# A nanobody against a four-helix bundle from Imperialibacter

A tryptophan stands out at this site, flanked by aliphatic and acidic side chains on the helices of the target, a four-helix bundle protein from Imperialibacter (possibly one domain of it). Nothing here is measured: every structure and effect is a prediction.

Target: MKHNFEKLNIWQEAVDLAVEVCLEVDNSRNFALKDQLTRSSISVPSNIAEGCERQTPKEFSRFLNISGGSAGEVRTQLIIAKRINQIDESKADSLVDRYRKLSSQIYAFKKKLEV

Starting nanobody: QVQLVESGGGLVQPGGSLRLSCAASGSISDIRLMGWYRQAPGKQRELVAHILISGSATYADSVKGRFTISRDNAKNTVYLQMNSLKPEDTAVYYCNERSFYLSPRDESLTQVGNSWGQGTQVTVSS

A model of the two together, with the target as the first chain:
């Protein structure tokens, strides 16, 4: 039986992105970058799940804001990783684009809760 | 436990095509990533392609444009369509899954599964 948050498309995409980021940096010798990307990418789906388990739409919206902020952190860290040649440029560009779309989806979902 | 069963390998001439299938069964609810690796004689096992539940796919440079990975989530099956095959593609092809558990409270993502199939031989030869 799936939890309510497991049915959300934003959560599913967030988990997939987190897995992909973690795999991309798995062999990185830049431990600070690996740690930051790993933590920020996992925070995105974690906050969606946490908010979904709260009792009110207002609390859910608050956690969605945190999740969106974490998605922005990942995008920034991926751009930095690209510029210092720690991740393939094409892969970084693809992930940045997908996180940008995810951020928009999280915002749209939050707006529906606030209506 | 996840069990992986590959099929579709065989002998084919250069320029030919094959379609590999891999069906997952068992404790499959945490599978996030499925893919194909290959190992030629005397070489290390290398990634060919993998695909996430979302359908996002990644390919090795050597197969881009020739191979296509796809996934049927309802059947828990992943496919590898291999076109324009070359002798260099000769290898045993292994299906792999990776399962991950997300703990939202701990903000942790833990790999809880990394299973391999038995392999299927692909031979490209005149």
């Amino acid at each position: 039986m799936k939890h309510n948050f497991e049915k959300l498309n934003i959560w599913q995409e967030a988990v997939d992105l987190a897995v992909e980021v973690c795999l991309e940096v798995d062999n990185s010798r830049n431990f600070a970058l690996k740690d930051q990307l790993t933590r920020s990418s996992i925070s995105v789906p974690s906050n969606i799940a946490e908010g979904c388990e709260r009792q009110t739409p207002k609390e859910f919206s608050r956690f969605l804001n945190i999740s969106g902020g974490s998605a922005g952190e990942v995008r920034t860290q991926l751009i930095i990783a690209k510029r210092i040649n720690q991740i393939d440029e094409s892969k970084a560009d693809s992930l940045v684009d997908r996180y940008r779309k995810l951020s928009s989806q999280i915002y749209a979902f939050k707006k529906k809760l606030e209506v | 436990q996840v069990q992986l069963v590959e099929s579709g390998g065989g002998l084919v001439q250069p320029g030919g095509s094959l379609r590999l299938s891999c069906a997952a069964s068992g404790s499959i609810s945490d599978i996030r990533l499925m893919g194909w690796y290959r190992q030629a004689p005397g070489k290390q096992r290398e990634l060919v392609a993998h695909i996430l539940i979302s359908g996002s796919a990644t390919y090795a440079d050597s197969v881009k444009g020739r191979f296509t990975i796809s996934r049927d989530n309802a059947k828990n099956t992943v496919y590898l369509q291999m076109n324009s095959l070359k002798p260099e593609d000769t290898a045993v092809y292994y299906c792999n899954e990776r399962s991950f558990y997300l703990s939202p409270r701990d903000e942790s993502l833990t790999q809880v599964g990394n299973s391999w199939g038995q392999g299927t031989q692909v031979t490209v030869s005149s």

Numbering runs sequentially along each chain, without an antibody scheme. Replacements are always in the nanobody, and each mutant is compared with the parent sequence, the best design so far.

## CDR3 and the surface around target Trp11

Q: What does F100S+L102Q+R105N do? Binder Phe100 rests on target Val19, Leu102 lies against target Trp11 and Pro45, and Arg105 grazes target Glu50.

A: Predicted affinity is far lower, and the nanobody cannot be placed reliably. Polar side chains probably cover this hydrophobic surface poorly.

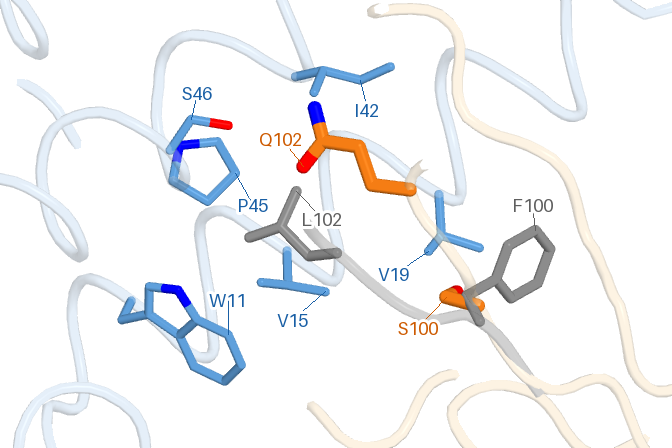
L102Q and F100S (old side chains gray, new orange) are overlaid on the parent pose near target Trp11, Val19 and Pro45 (blue). Only one of the repeated predictions is pictured each time, with dashes for its possible hydrogen bonds; the description keeps to bonds found in a majority of the models.

Q: How does L102D+P104L+L109R fare? Besides Leu102, it replaces binder Pro104, on target Ser46 and Ala49, and Leu109, on target Ala18, Val19 and Ile42.

A: The calculation strongly disfavors it and finds no dependable binding mode. Burying charges where leucines sat is likely costly, since they must shed water.

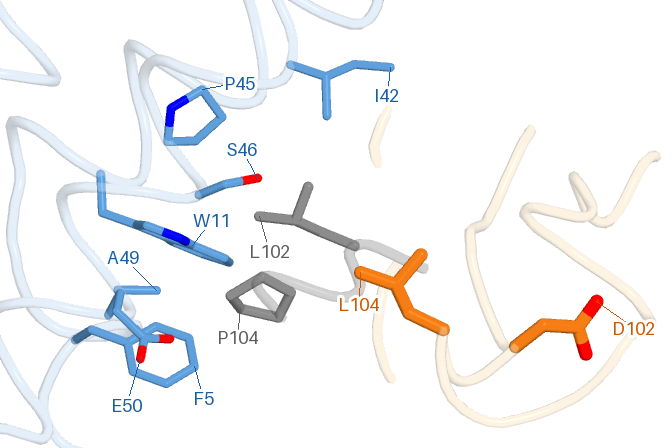
P104L and L102D are overlaid on the parent pose near target Trp11, Pro45 and Ala49.

Q: What about L102E+P104L+S108D, which again replaces Leu102 and Pro104, along with binder Ser108, lightly touching target Ile42?

A: This is a large predicted loss, with an uncertain placement. Acids may suit the nonpolar surroundings badly, and losing proline may loosen the loop.

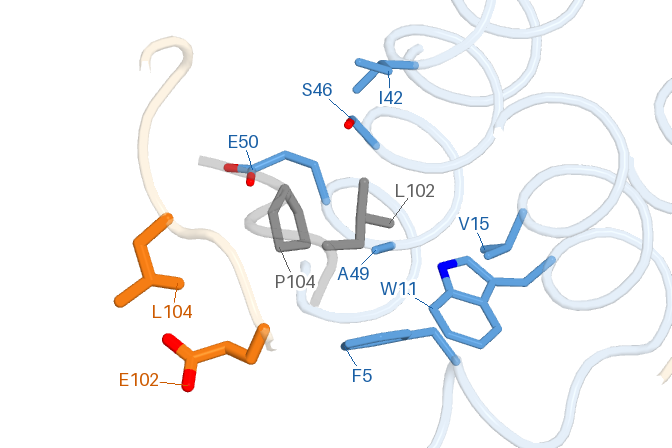
L102E and P104L are overlaid on the parent pose near target Trp11, Ser46 and Ala49.

Q: R98Y+F100R+P104G+E107D changes Phe100 and Pro104, plus binder Arg98, brushing target Leu23, and Glu107, against target Ser46. What follows?

A: It is predicted to be very damaging, leaving no trustworthy complex. A charge facing target Val19 and a flexible glycine are both plausible causes.

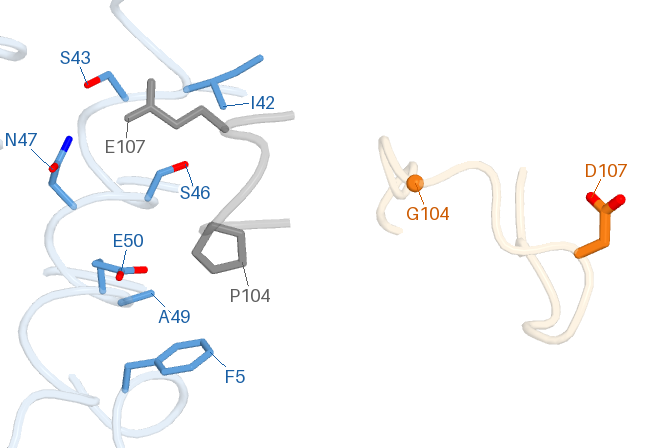
P104G and E107D are overlaid on the parent pose near target Ser46 and Ala49.

## CDR2 along target Asp16 and Glu20, with the neighboring loops

Q: What comes of D30S+L52F+L102F? Binder Asp30 has no lasting contact, Leu52 spans target Asp16, Val19 and Glu20, and Leu102 meets target Trp11 and Pro45.

A: Predicted affinity is higher, and this becomes the parent sequence. Phe102 additionally reaches target Val15 and Ser46, Phe52 keeps the same partners, and Ser30 stays free. Binder Pro104 gains target Phe5, while binder Arg32 loses target Val15, and backbone hydrogen bonds involving target Gln12 and Asp16 disappear. The larger rings may fill the surface better, though no replacement is tested alone.

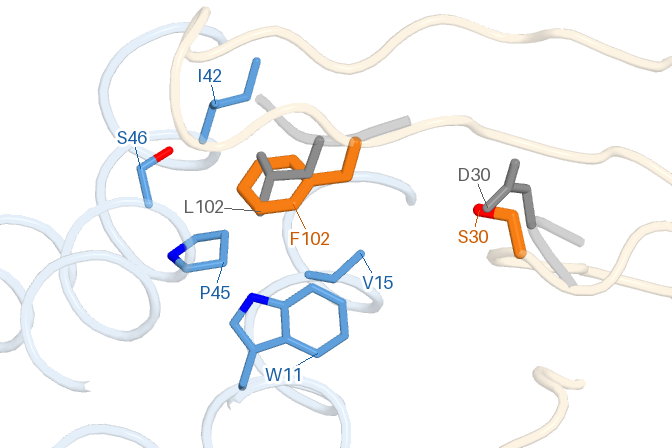
L102F and D30S are shown with target Trp11, Val15, Pro45 and Ser46.

Q: Binder Ser54 hydrogen-bonds to target Asp16, Asp106 has no regular partner, and Glu107 leans on target Ser46. How does S54T+D106R+E107G compare?

A: The calculation disfavors it. Thr54 only skims target Glu13 and Asp16, Gly107 hardly reaches target Ile42 and Ser46, and Arg106 is unengaged. The missing hydrogen bond or the lost side chain at 107 could be responsible.

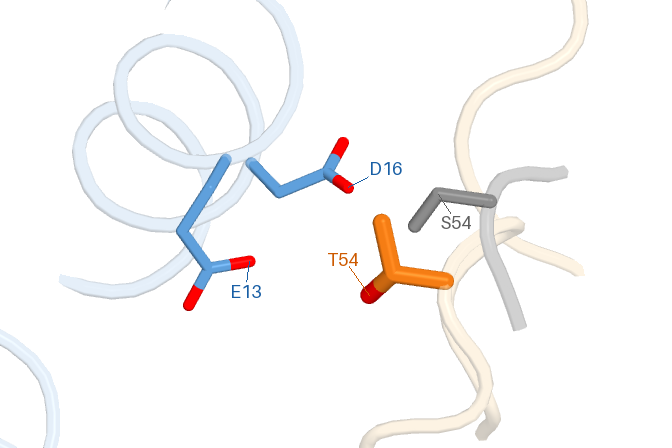
S54T is shown with target Glu13 and Asp16.

Q: What does F52Y+S54N+R98N+F102R bring? It replaces both new phenylalanines, binder Ser54 at target Asp16, and binder Arg98 against target Leu23.

A: Predicted affinity falls sharply, and the docking becomes unreliable. Arginine may be a poor substitute for the ring beside target Trp11 and Val15, but the other replacements could contribute.

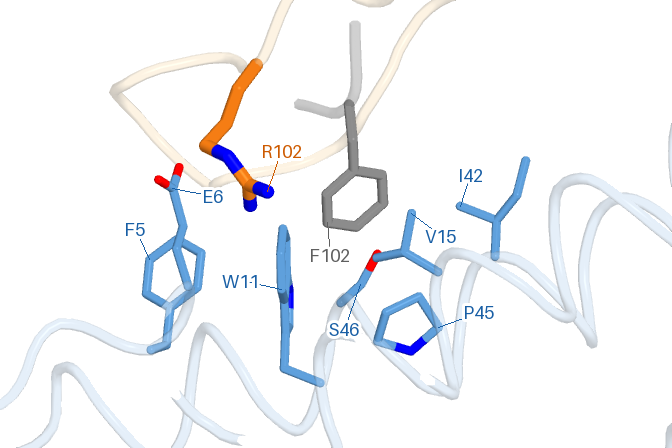
F102R is overlaid on the parent pose near target Trp11, Val15 and Pro45.

Q: And F100V+F102V+S108M, where the binder's rings cover target Val19 and the Trp11 patch, and Ser108 just reaches target Ile42?

A: A large loss is predicted, with no settled arrangement. Valine is hydrophobic but short, so reach and shape may matter too.

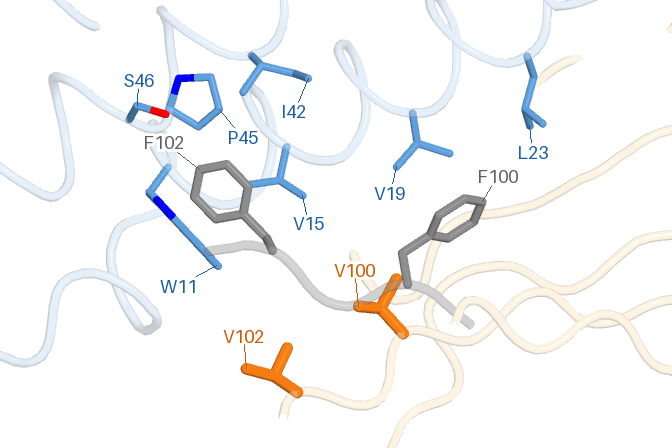
F102V and F100V are overlaid on the parent pose near target Trp11, Val19 and Pro45.

Q: What happens with I31M+L33F+F102L? Binder Ile31 sits on target Val15, Leu33 grazes target Val19 and Leu23, and Phe102 covers the Trp11 patch.

A: It is strongly disfavored by the calculation. Leu102 retains only target Trp11, Met31 shifts to that tryptophan, and Phe33 meets target Val19. Binder Ile53 and Ser54 gain backbone hydrogen bonds to target Asp16, but binder Pro104 loses target Phe5 and Leu109 loses target Ala18. Looser CDR3 packing probably outweighs the additions.

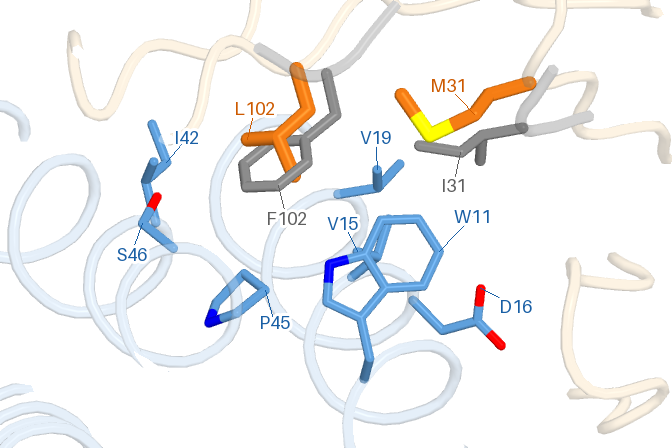
F102L and I31M are shown with target Trp11, Val15 and Pro45.

Q: How does S54T+D106R+S108I+Q111E perform? Binder Ser54 bonds to target Asp16, Ser108 brushes target Ile42, and Asp106 and Gln111 lack stable contacts.

A: It gives a predicted gain and becomes the parent sequence. Thr54 keeps the hydrogen bond and adds contact with target Gln12, while binder Pro104 gains a backbone hydrogen bond to target Ser46. Ile108 still only brushes, and Arg106 and Glu111 remain free. S54T+D106R also appeared in a disfavored mutant, so the difference likely lies in avoiding E107G or adding S108I+Q111E.

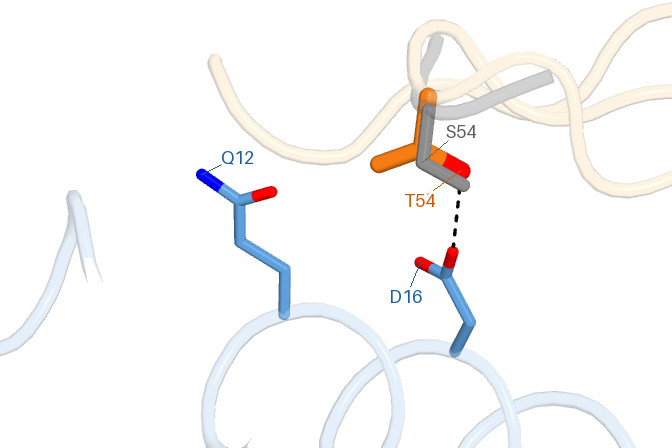
S54T is shown with target Gln12 and Asp16.

Q: What is the effect of F52I+F100W+F102S? These binder rings lie, respectively, across target Asp16, Val19 and Glu20, on Val19 and Leu23, and over the Trp11 patch.

A: Predicted affinity is much lower, and the binding geometry is unresolved. Serine likely leaves target Trp11 uncovered, and tryptophan may crowd position 100.

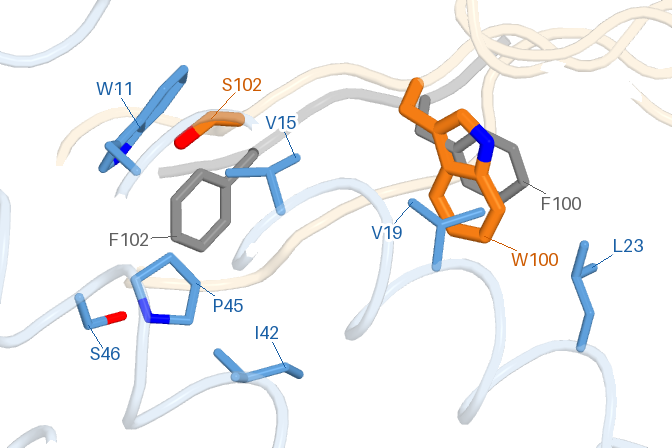
F102S and F100W are overlaid on the parent pose near target Trp11, Val19 and Leu23.

Q: Where does F52Y+R98I+P104V+L109I lead? Binder Phe52 and Leu109 share target Val19, Arg98 skims target Leu23, and Pro104 contacts target Phe5, Ser46 and Ala49.

A: The calculation strongly disfavors it and offers no credible placement. Contacts cannot explain this, though stiff, beta-branched side chains might distort CDR3.

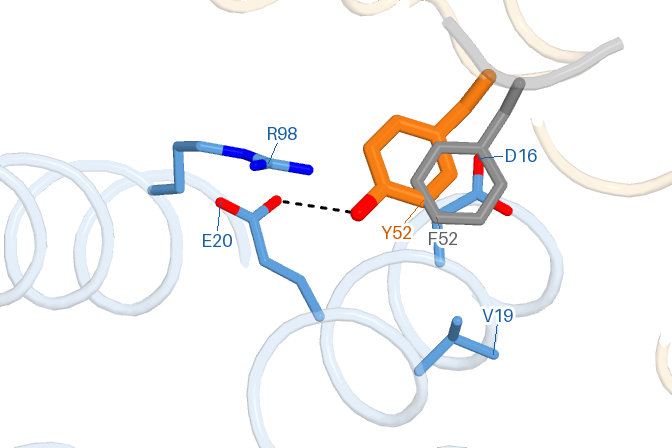
F52Y is shown with target Asp16, Val19, Glu20 and Arg98.

## The polar edges and the CDR3 tip

Q: Binder Ile28 and Met34 make no sustained contact, and Glu107 lies against target Ser46. What does I28T+M34R+E107R do?

A: It is predicted to be advantageous and is carried forward as the parent sequence. Arg107 stays on target Ser46, hydrogen-bonds to target Ser43 and Asn47, and forms a salt bridge with target Glu50, although binder Pro104 loses its backbone hydrogen bond. Thr28 and Arg34 remain unengaged, so the charge reversal is the likeliest contributor, though it is not isolated.

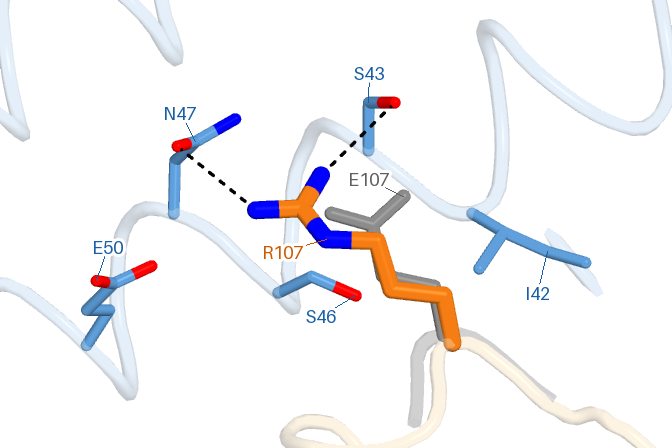
E107R is shown with target Ser43, Ser46, Asn47 and Glu50.

Q: How about L33M+T58G+P104N? Binder Leu33 grazes target Val19 and Leu23, Thr58 hydrogen-bonds to target Glu20, and Pro104 rests on target Phe5 and Ala49.

A: The result is a predicted loss. Asn104 keeps proline's partners and hydrogen-bonds to target Trp11 and, through the backbone, Ser46. Met33 settles on target Leu23, and binder Phe102 and Leu109 gain packing, but Gly58 loses Glu20. That lost bond, or added flexibility, may outweigh the new contacts.

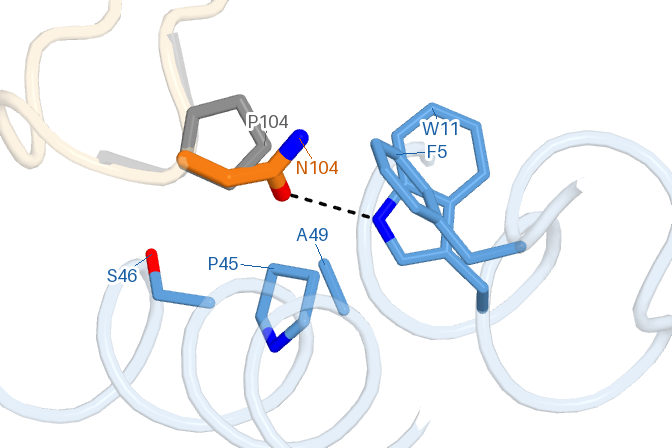
P104N is shown with target Phe5, Trp11, Ser46 and Ala49.

Q: What does S56W+R98Y+F102T yield? Binder Ser56 hydrogen-bonds to target Arg98, the binder's own Arg98 brushes target Leu23, and Phe102 covers the Trp11 patch.

A: Predicted affinity drops steeply, and no convincing complex emerges. Threonine is probably too small for the patch, and tryptophan removes the serine hydroxyl.

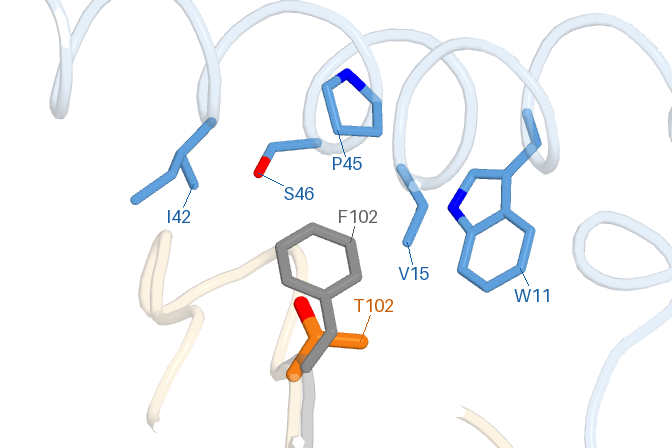
F102T is overlaid on the parent pose near target Trp11, Val15 and Pro45.

## The whole interface

The best design combines D30S+L52F+L102F, S54T+D106R+S108I+Q111E and I28T+M34R+E107R. Its modelled interface is confident, and its predicted affinity is far higher than the starting nanobody's.

Final nanobody: QVQLVESGGGLVQPGGSLRLSCAASGSTSSIRLRGWYRQAPGKQRELVAHIFITGSATYADSVKGRFTISRDNAKNTVYLQMNSLKPEDTAVYYCNERSFYFSPRRRILTEVGNSWGQGTQVTVSS

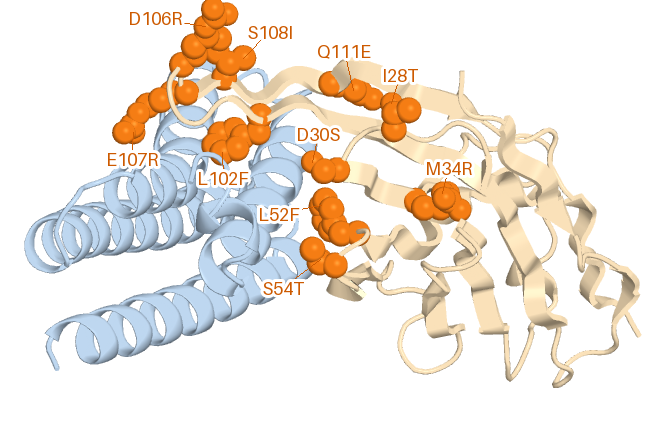
The final complex shows the target in pale blue, the binder in pale orange, and side chains differing from the start as orange spheres.

The predictions favor a hydrophobic center: binder Phe102 over target Trp11, Val15 and Pro45, Phe52, Phe100 and Leu109 around target Val19, and Pro104 against target Phe5 and Ala49. At the edges, they favor binder Arg107 facing target Glu50, and small hydroxyl side chains at 54, 56 and 58 for target Asp16, Arg98 and Glu20, respectively.

They disfavor mutants with small, polar or charged residues at 102, glycine at 58 or 107, or replacements of binder Arg98, Phe100, Pro104 or Leu109. Because every mutant combines replacements, each positional preference remains an inference.